A binder to this face of the PB1 domain of Arabidopsis thaliana CLMP1 has to meet mixed chemistry. An exposed β-strand offers backbone hydrogen bonds and nonpolar side chains, while lysine, arginine and aspartate lie close by. The problem is to cover the greasy surface without leaving charged groups buried and unpaired.

Target sequence: WRPLKFVYDHDIRLGQMPVNCRFKELREIVSSRFPSSKAVLIKYKDNDGDLVTITSTAELKLAESAADCILTKEPDTDKSDSVGMLRLHVVDV

Starting antibody Fv: VH: QITLKESGPTLVKPTQTLTLTCTFSGFSLSSGVVYISWIRQPPGKALEWLALIDFDDEKSNNPSLKSRLTVTKDTSKNQVVLTMTNMDPVDTATYYCARGTIFQGLDYWGQGTLVTVSS VL: DIQMTQSPSSLSTSVGDRVTITCRASQGIEKQLAWYQQKPGKAPKLLIYEASNLKSGVASRFSGSGSGTDFTFTISSLQPEDVATYFCQQNDYYRFTFGQGTKLEIK

Predicted structure:
């Protein structure tokens, strides 16, 4: 399981998703956690600090790769035993 | 073996600043998805969460205590430091540091340190 | 701010009795709720996480249930060593809050 931080409206909520989660599954998780918001975008912050919208499983895997890349800055860390925490910005349309 | 221990003064005067250090072993804030929380408990009263700092340098403070609290970490020393300004006798409490993981709550606690605030 | 309300505030009952403590969140927190036991003069001890998962090494007479806003903690058969104060805590929002506690005593 991959740990998540959902950033919404100045709060952080904690969550999790399967490793290799599909984007459709992530949308269902977000919809269940934020039921009062019917139209939201899911974004991550890239290495340049820009918020990038996730719209597909391929883009979700880019966000996961960015999170795991931060872990590899710790050369003593075993990559196979740990997954990065994924910070997702939930934004009302 | 995971352990945490609180250290710092046990007596402070009103208006002074309290500095407490949590020294821990058996884990590192750089090697997992973990956080350190500070919690206090006035004698005979409920637990009150104060602040946390996590592996990702994310910080959060109890909003009722806002600007009075600062939490910092020194990963190389396995230490987390709580600073609380403008102490008052109502802040007399046992102060705990505790480790948590995002899914499993606060699974390891220090023994606590009683801080008395009086003239 | 997520308020956690425990009921009852105190409870006195007999060895062997079933004990039920409830915890209500002021807004939905999924299953992100933990239960702690605190014996006099000691630090709290985690018993249950994610509403219903028993921490390793915790006796099987302890259990938890619930999701959303309403949660229940149960001791199936009270033992003398279970005299303690019990706290719930939400860890959905990264601004944790504790319930006010339930003091459990034996008659």
């Amino acid at each position: 399981w991959r740990p998540l931080k959902f950033v919404y409206d100045h709060d952080i909520r904690l969550g999790q998703m399967p490793v290799n989660c599909r984007f459709k599954e992530l949308r269902e998780i977000v919809s269940s956690r934020f039921p009062s918001s019917k139209a939201v975008l899911i974004k991550y912050k890239d290495n340049d600090g820009d918020l990038v919208t996730i719209t597909s499983t391929a883009e979700l895997k880019l966000a996961e790769s960015a999170a795991d890349c931060i872990l590899t800055k710790e050369p003593d860390t075993d990559k196979s035993d740990s997954v990065g925490m994924l910070r997702l910005h939930v934004v009302d349309v | 073996q995971i352990t945490l221990k609180e250290s710092g003064p046990t007596l402070v005067k009103p208006t002074q600043t309290l500095t407490l250090t949590c020294t821990f072993s058996g884990f590192s804030l750089s090697s997992g998805v973990v956080y350190i929380s500070w919690i206090r408990q006035p004698p005979g009263k409920a637990l009150e969460w104060l602040a946390l700092i996590d592996f990702d340098d994310e910080k959060s403070n109890n909003p009722s205590l806002k600007s009075r609290l600062t939490v910092t970490k020194d990963t190389s020393k396995n230490q987390v430091v709580l600073t609380m300004t403008n102490m008052d006798p109502v802040d007399t409490a046992t102060y705990y540091c505790a480790r948590g993981t995002i899914f499993q709550g606060l699974d390891y606690w220090g023994q606590g340190t009683l801080v008395t605030v009086s003239s | 701010d997520i308020q956690m309300t425990q009921s009852p505030s105190s409870l006195s009952t007999s060895v062997g009795d079933r004990v039920t403590i409830t915890c209500r969140a002021s807004q939905g927190i999924e299953k992100q709720l933990a239960w702690y036991q605190q014996k006099p003069g000691k630090a709290p001890k985690l018993l249950i996480y994610e509403a219903s998962n028993l921490k390793s090494g915790v006796a099987s007479r302890f259990s938890g249930s619930g999701s959303g806003t309403d949660f229940t903690f149960t001791i199936s058969s009270l033992q003398p060593e279970d005299v303690a104060t019990y706290f719930c805590q939400q860890n959905d929002y990264y601004r944790f809050t504790f319930g006010q506690g339930t003091k459990l005593e034996i008659k």

All structures and outcomes here come from computational prediction and assessment of the interface, not from measurement. Numbering is sequential along each chain, and binder residues are marked heavy or light.

At the start, light D92 and Y94 in CDR-L3 pair with the backbone of target L14 and I12. Heavy D54, D56 and E58 in CDR-H2 gather around target K5, and heavy F103 in CDR-H3 lies against target P3, G15 and Q16. Each mutant is made from, and compared with, the best design so far, called the working design.

## Mutant 1: heavy 32 and 56, light 92

Heavy G32Y/D56E with light D92I is a poorer predicted binder, so the start remains the working design. Heavy Y32 reaches target P3 and the V83 backbone, where glycine has no steady contact, and heavy E56 keeps the salt bridge to target K5. Light I92 retains the backbone pairing but trades salt bridges with target R13 and R33 for packing on R33. Elsewhere, heavy I102, heavy F103 and light Y93 lose contact with target L14, P3 and D11, respectively. No single edit can be blamed.

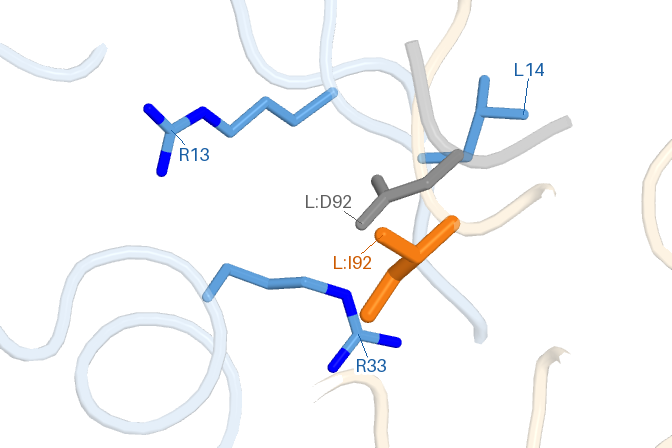
Light D92I beside target R13, L14 and R33, with the old side chain gray, the new one orange and target residues blue. Only one of the repeated predictions is pictured each time, with dashes for its possible hydrogen bonds; a bond that most other predictions lack is treated as absent in the text.

## Mutant 2: heavy 32 and 58, light 30

Heavy G32Y/E58D with light E30D ranks higher and becomes the working design. In CDR-H1, heavy Y32 now lies against target P3, L71, G84 and M85 and hydrogen bonds to the backbone of V83 and M85. Heavy D58 preserves the salt bridges to target K5 and R87, while light D30 still touches target R33 but loses its salt bridge. The added tyrosine surface is a plausible source of the gain, though this mutant does not isolate it.

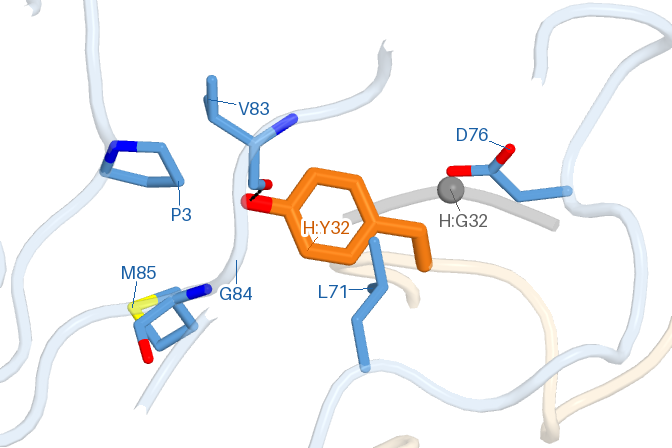
Heavy G32Y with target P3, L71, V83, G84 and M85.

## Mutant 3: heavy 54, 55 and 58

Heavy D54W/F55Y/D58Q is predicted to impair binding severely and is dropped. The complex cannot be placed reliably, so its new contacts are unknown. In the working design, heavy D54 pairs with target K5, heavy D58 with target K5 and R87, and heavy F55 rests on target M85. Removing acids from this basic patch while adding bulk probably disrupts both charge pairing and fit.

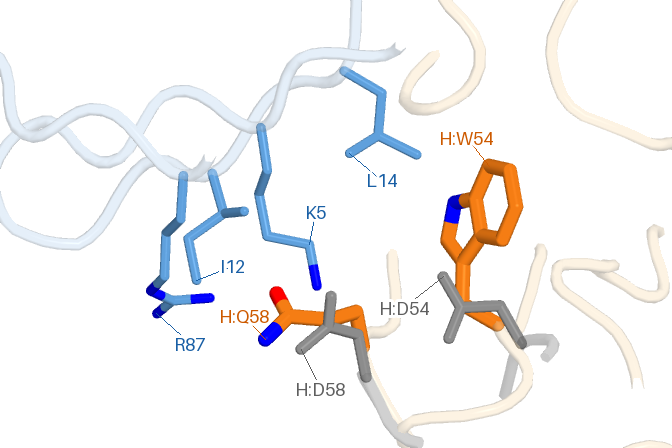
Heavy D58Q and D54W near target K5, I12, L14 and R87.

## Mutant 4: light 93

Light Y93S is predicted to boost binding and is carried forward. The tyrosine leans on and hydrogen bonds to target R13, whereas the serine bonds to target D11. Light Q27 takes up a hydrogen bond to target R13, and light R95 exchanges its salt bridge with target D11 for a bond to the target H10 backbone. A smaller side chain may let neighbouring polar groups settle more comfortably.

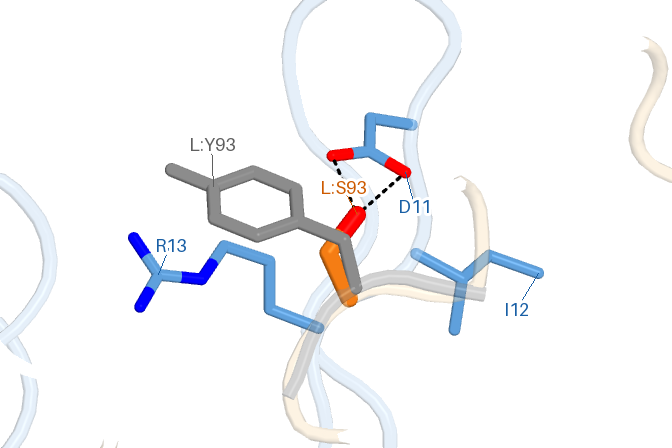
Light Y93S alongside target D11, I12 and R13.

## Mutant 5: heavy 56

Heavy D56Q ranks about level with the working design and is not kept. Salt bridges to target K5 and R87 give way to a hydrogen bond with K5, and several contacts shift elsewhere. The charge here seems dispensable, perhaps because heavy D54 and D58 remain.

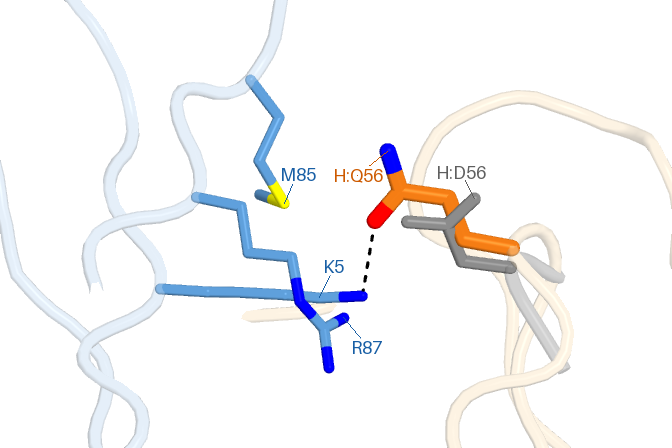
Heavy D56Q with target K5, M85 and R87.

## Mutant 6: heavy 33

Heavy V33Y leaves predicted binding essentially unchanged, and the valine stays. Valine only grazes target M85, while tyrosine covers target P3, V83 and M85 and bonds to the V83 backbone. However, heavy Y32 loses its own hold on target V83 and M85 and moves to K79 and S82. The two rings appear to compete for one patch.

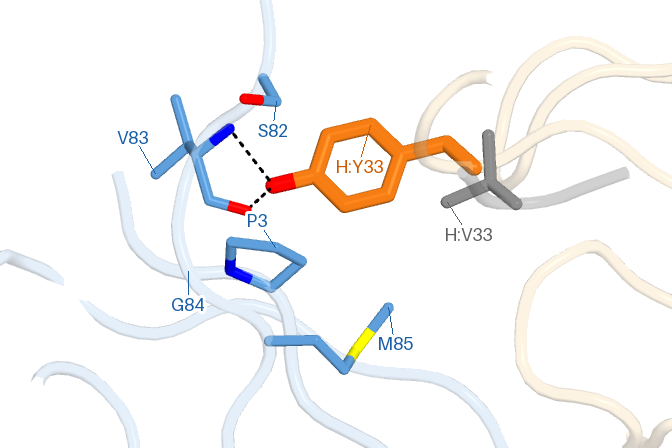
Heavy V33Y near target P3, S82, V83, G84 and M85.

## Mutant 7: heavy 32

Heavy Y32L scores below the working design and is set aside. Tyrosine rests on target M85 and hydrogen bonds to the backbone of V83 and M85, but leucine finds no lasting contact. Hydrophobicity alone seems insufficient without the reach of the ring and its hydroxyl.

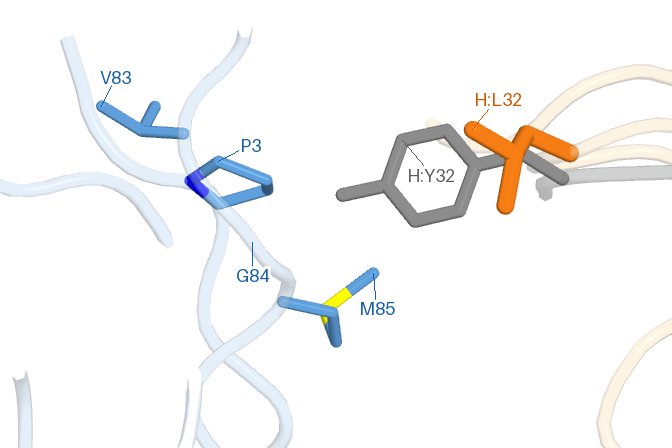
Heavy Y32L with target P3, V83, G84 and M85.

## Mutant 8: heavy 32 and 103, light 94

Heavy Y32L/F103L with light Y94W ranks far lower and is discarded. No trustworthy binding geometry emerges. Before the edits, heavy F103 covers target P3, L14, G15 and Q16, and light Y94 covers target K5, I12 and L14. Heavy Y32L is unfavorable by itself, and reshaping these other aromatic residues may add to the damage, but their shares cannot be separated.

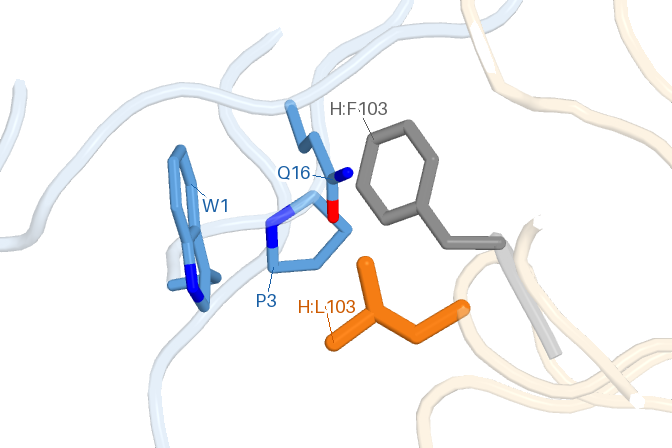
Heavy F103L near target W1, P3 and Q16, with the old binder laid onto the new pose.

## Mutant 9: heavy 33, 56 and 101

Heavy V33G/D56E/T101R is a slightly better predicted binder and becomes the working design. Heavy E56 keeps the aspartate's salt bridges to target K5 and R87, and neither heavy G33 nor heavy R101 engages the target consistently. Heavy Y32 loses its hydrogen bonds to the target backbone, and heavy I102 leaves target M85. The contacts do not explain the small gain.

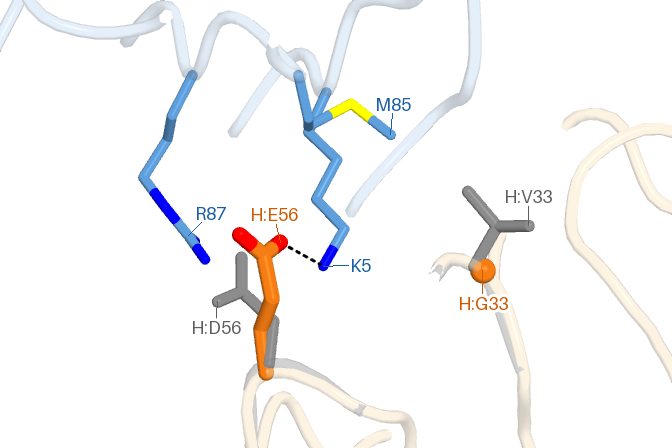
Heavy D56E and V33G with target K5, M85 and R87.

## Mutant 10: light 94

Light Y94I is predicted to diminish binding, so the tyrosine is retained. Isoleucine preserves the backbone bond to target I12 and the packing on I12 and L14, but does not reach K5. New hydrogen bonds from CDR-H1 to target E74 and D76 do not make up the difference. A branched side chain probably covers this strand surface less well than a broad ring.

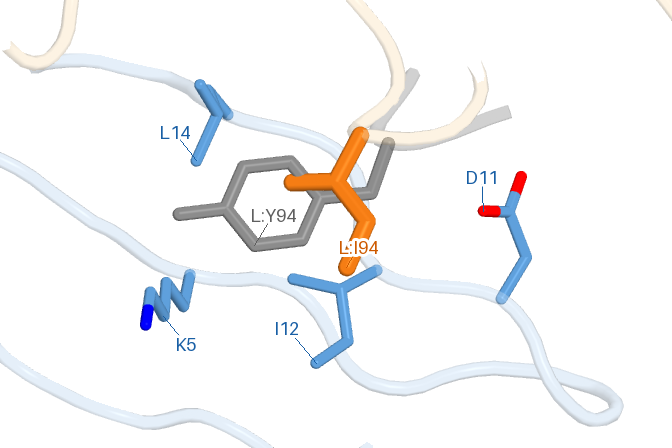
Light Y94I beside target K5, D11, I12 and L14.

## Mutant 11: light 95

With light R95Y, the design scores about the same, and the edit is not adopted. Like arginine, tyrosine bonds to the target H10 backbone and sits against D11, which suggests that positive charge is not required here. Light Y94 also loses contact with target K5, and heavy Y32 gains target T77 and D78, with no clear net effect.

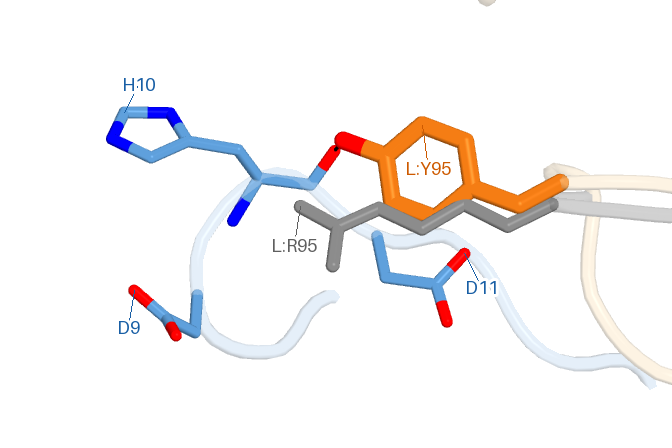
Light R95Y with target D9, H10 and D11.

## Mutant 12: heavy 32

Heavy Y32D gives a poorer predicted binder and is dropped. The tyrosine's packing on target M85 disappears, and aspartate makes no stable contact in its place. Since the tyrosine's hydrogen bonds are already absent in this working design, the result points to the ring's reach and packing, which leucine also fails to supply.

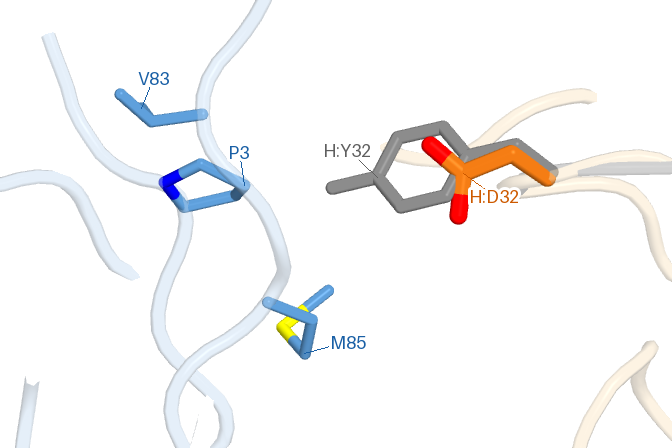
Heavy Y32D near target P3, V83 and M85.

## Mutant 13: light 94

Light Y94A scores far below the working design and is rejected. Alanine still pairs with and touches target I12, but leaves K5 and L14 without the ring's cover. Added contacts from heavy Y32, and a salt bridge from heavy R101 to target D76, do not compensate. The decline from tyrosine through isoleucine to alanine suggests that side-chain coverage matters greatly even when backbone pairing holds.

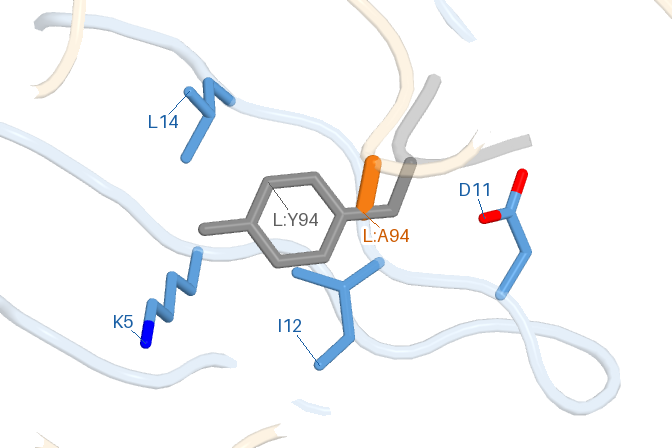
Light Y94A with target K5, D11, I12 and L14.

## Mutant 14: light 92

Light D92I is predicted to improve binding and joins the working design. The backbone bond to target L14 persists, while salt bridges to target R13 and R33 are replaced by packing on R33. Light S93 now rests on target R13 and gives up its bond to target D11, and light G28 and R95 also lose hydrogen bonds. Isoleucine may suit the arginine's nonpolar stem while avoiding the cost of stripping water from a carboxylate. The same edit is part of the lower-ranking mutant 1, so a combined result need not apply to each edit or to another background.

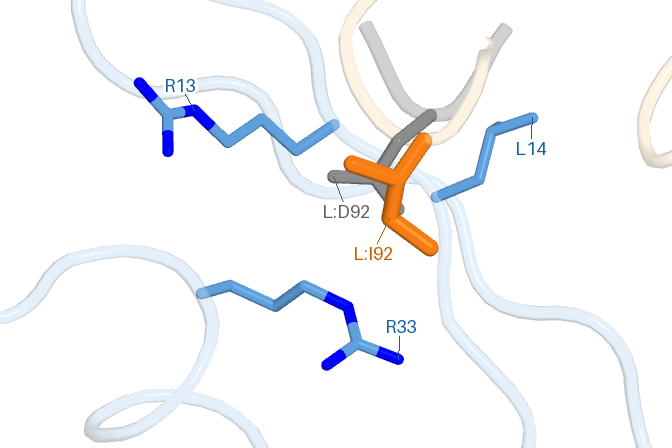
Light D92I against target R13, L14 and R33.

## Mutant 15: light 27

Light Q27I makes no appreciable difference to predicted binding, and the glutamine stays. In CDR-L1, isoleucine keeps the contact with target P35 but cannot hydrogen bond to target R13 or the R33 backbone. Those bonds may add little over the ones that water would provide.

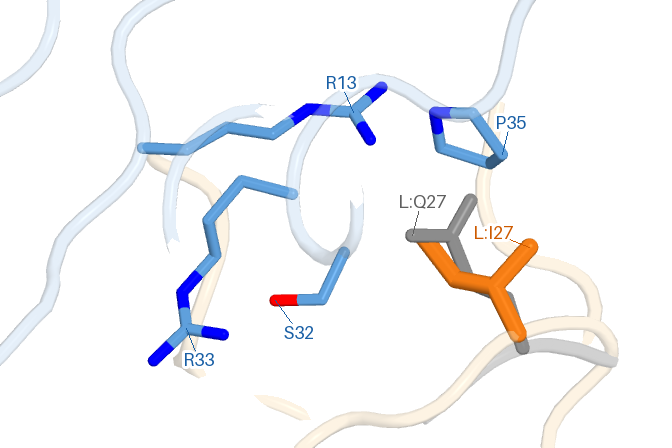
Light Q27I near target R13, S32, R33 and P35.

## The final design

The best design overall is mutant 14, which ranks far higher than the start. It carries heavy G32Y/V33G/D56E/E58D/T101R and light E30D/D92I/Y93S, and its interface is predicted with confidence.

Final sequence: VH: QITLKESGPTLVKPTQTLTLTCTFSGFSLSSYGVYISWIRQPPGKALEWLALIDFEDDKSNNPSLKSRLTVTKDTSKNQVVLTMTNMDPVDTATYYCARGRIFQGLDYWGQGTLVTVSS VL: DIQMTQSPSSLSTSVGDRVTITCRASQGIDKQLAWYQQKPGKAPKLLIYEASNLKSGVASRFSGSGSGTDFTFTISSLQPEDVATYFCQQNISYRFTFGQGTKLEIK

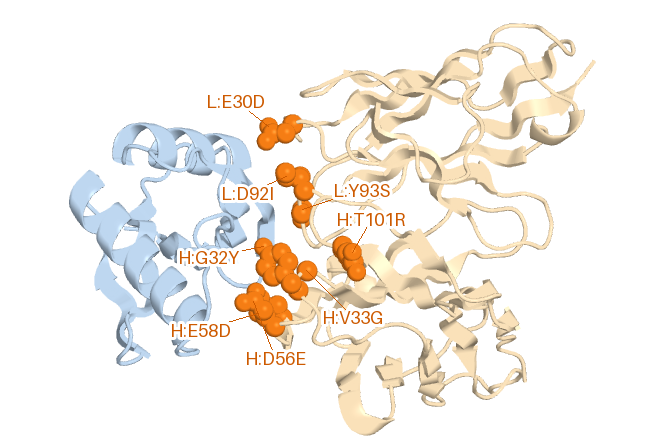
The whole final complex, with the target pale blue, the binder pale orange and side chains that differ from the start as orange spheres.

## What this target wants

The predictions favor a CDR-L3 that pairs with the backbone of target I12 and L14, with tyrosine at light 94 to cover the strand, isoleucine at light 92 against target R33, and a small serine at light 93. They also favor tyrosine at heavy 32, reaching target M85. Every working design keeps heavy F103 over target P3, G15 and Q16, and acids at heavy 54, 56 and 58 facing the target K5 and R87 patch, although heavy 54, 58 and 103 are never varied alone.

Glutamine at heavy 56, tyrosine at heavy 33 or light 95, and isoleucine at light 27 are tolerated without predicted gain. The predictions argue against shrinking light Y94, replacing heavy Y32 with leucine or aspartate, and changing several of the acidic or aromatic contact residues at once.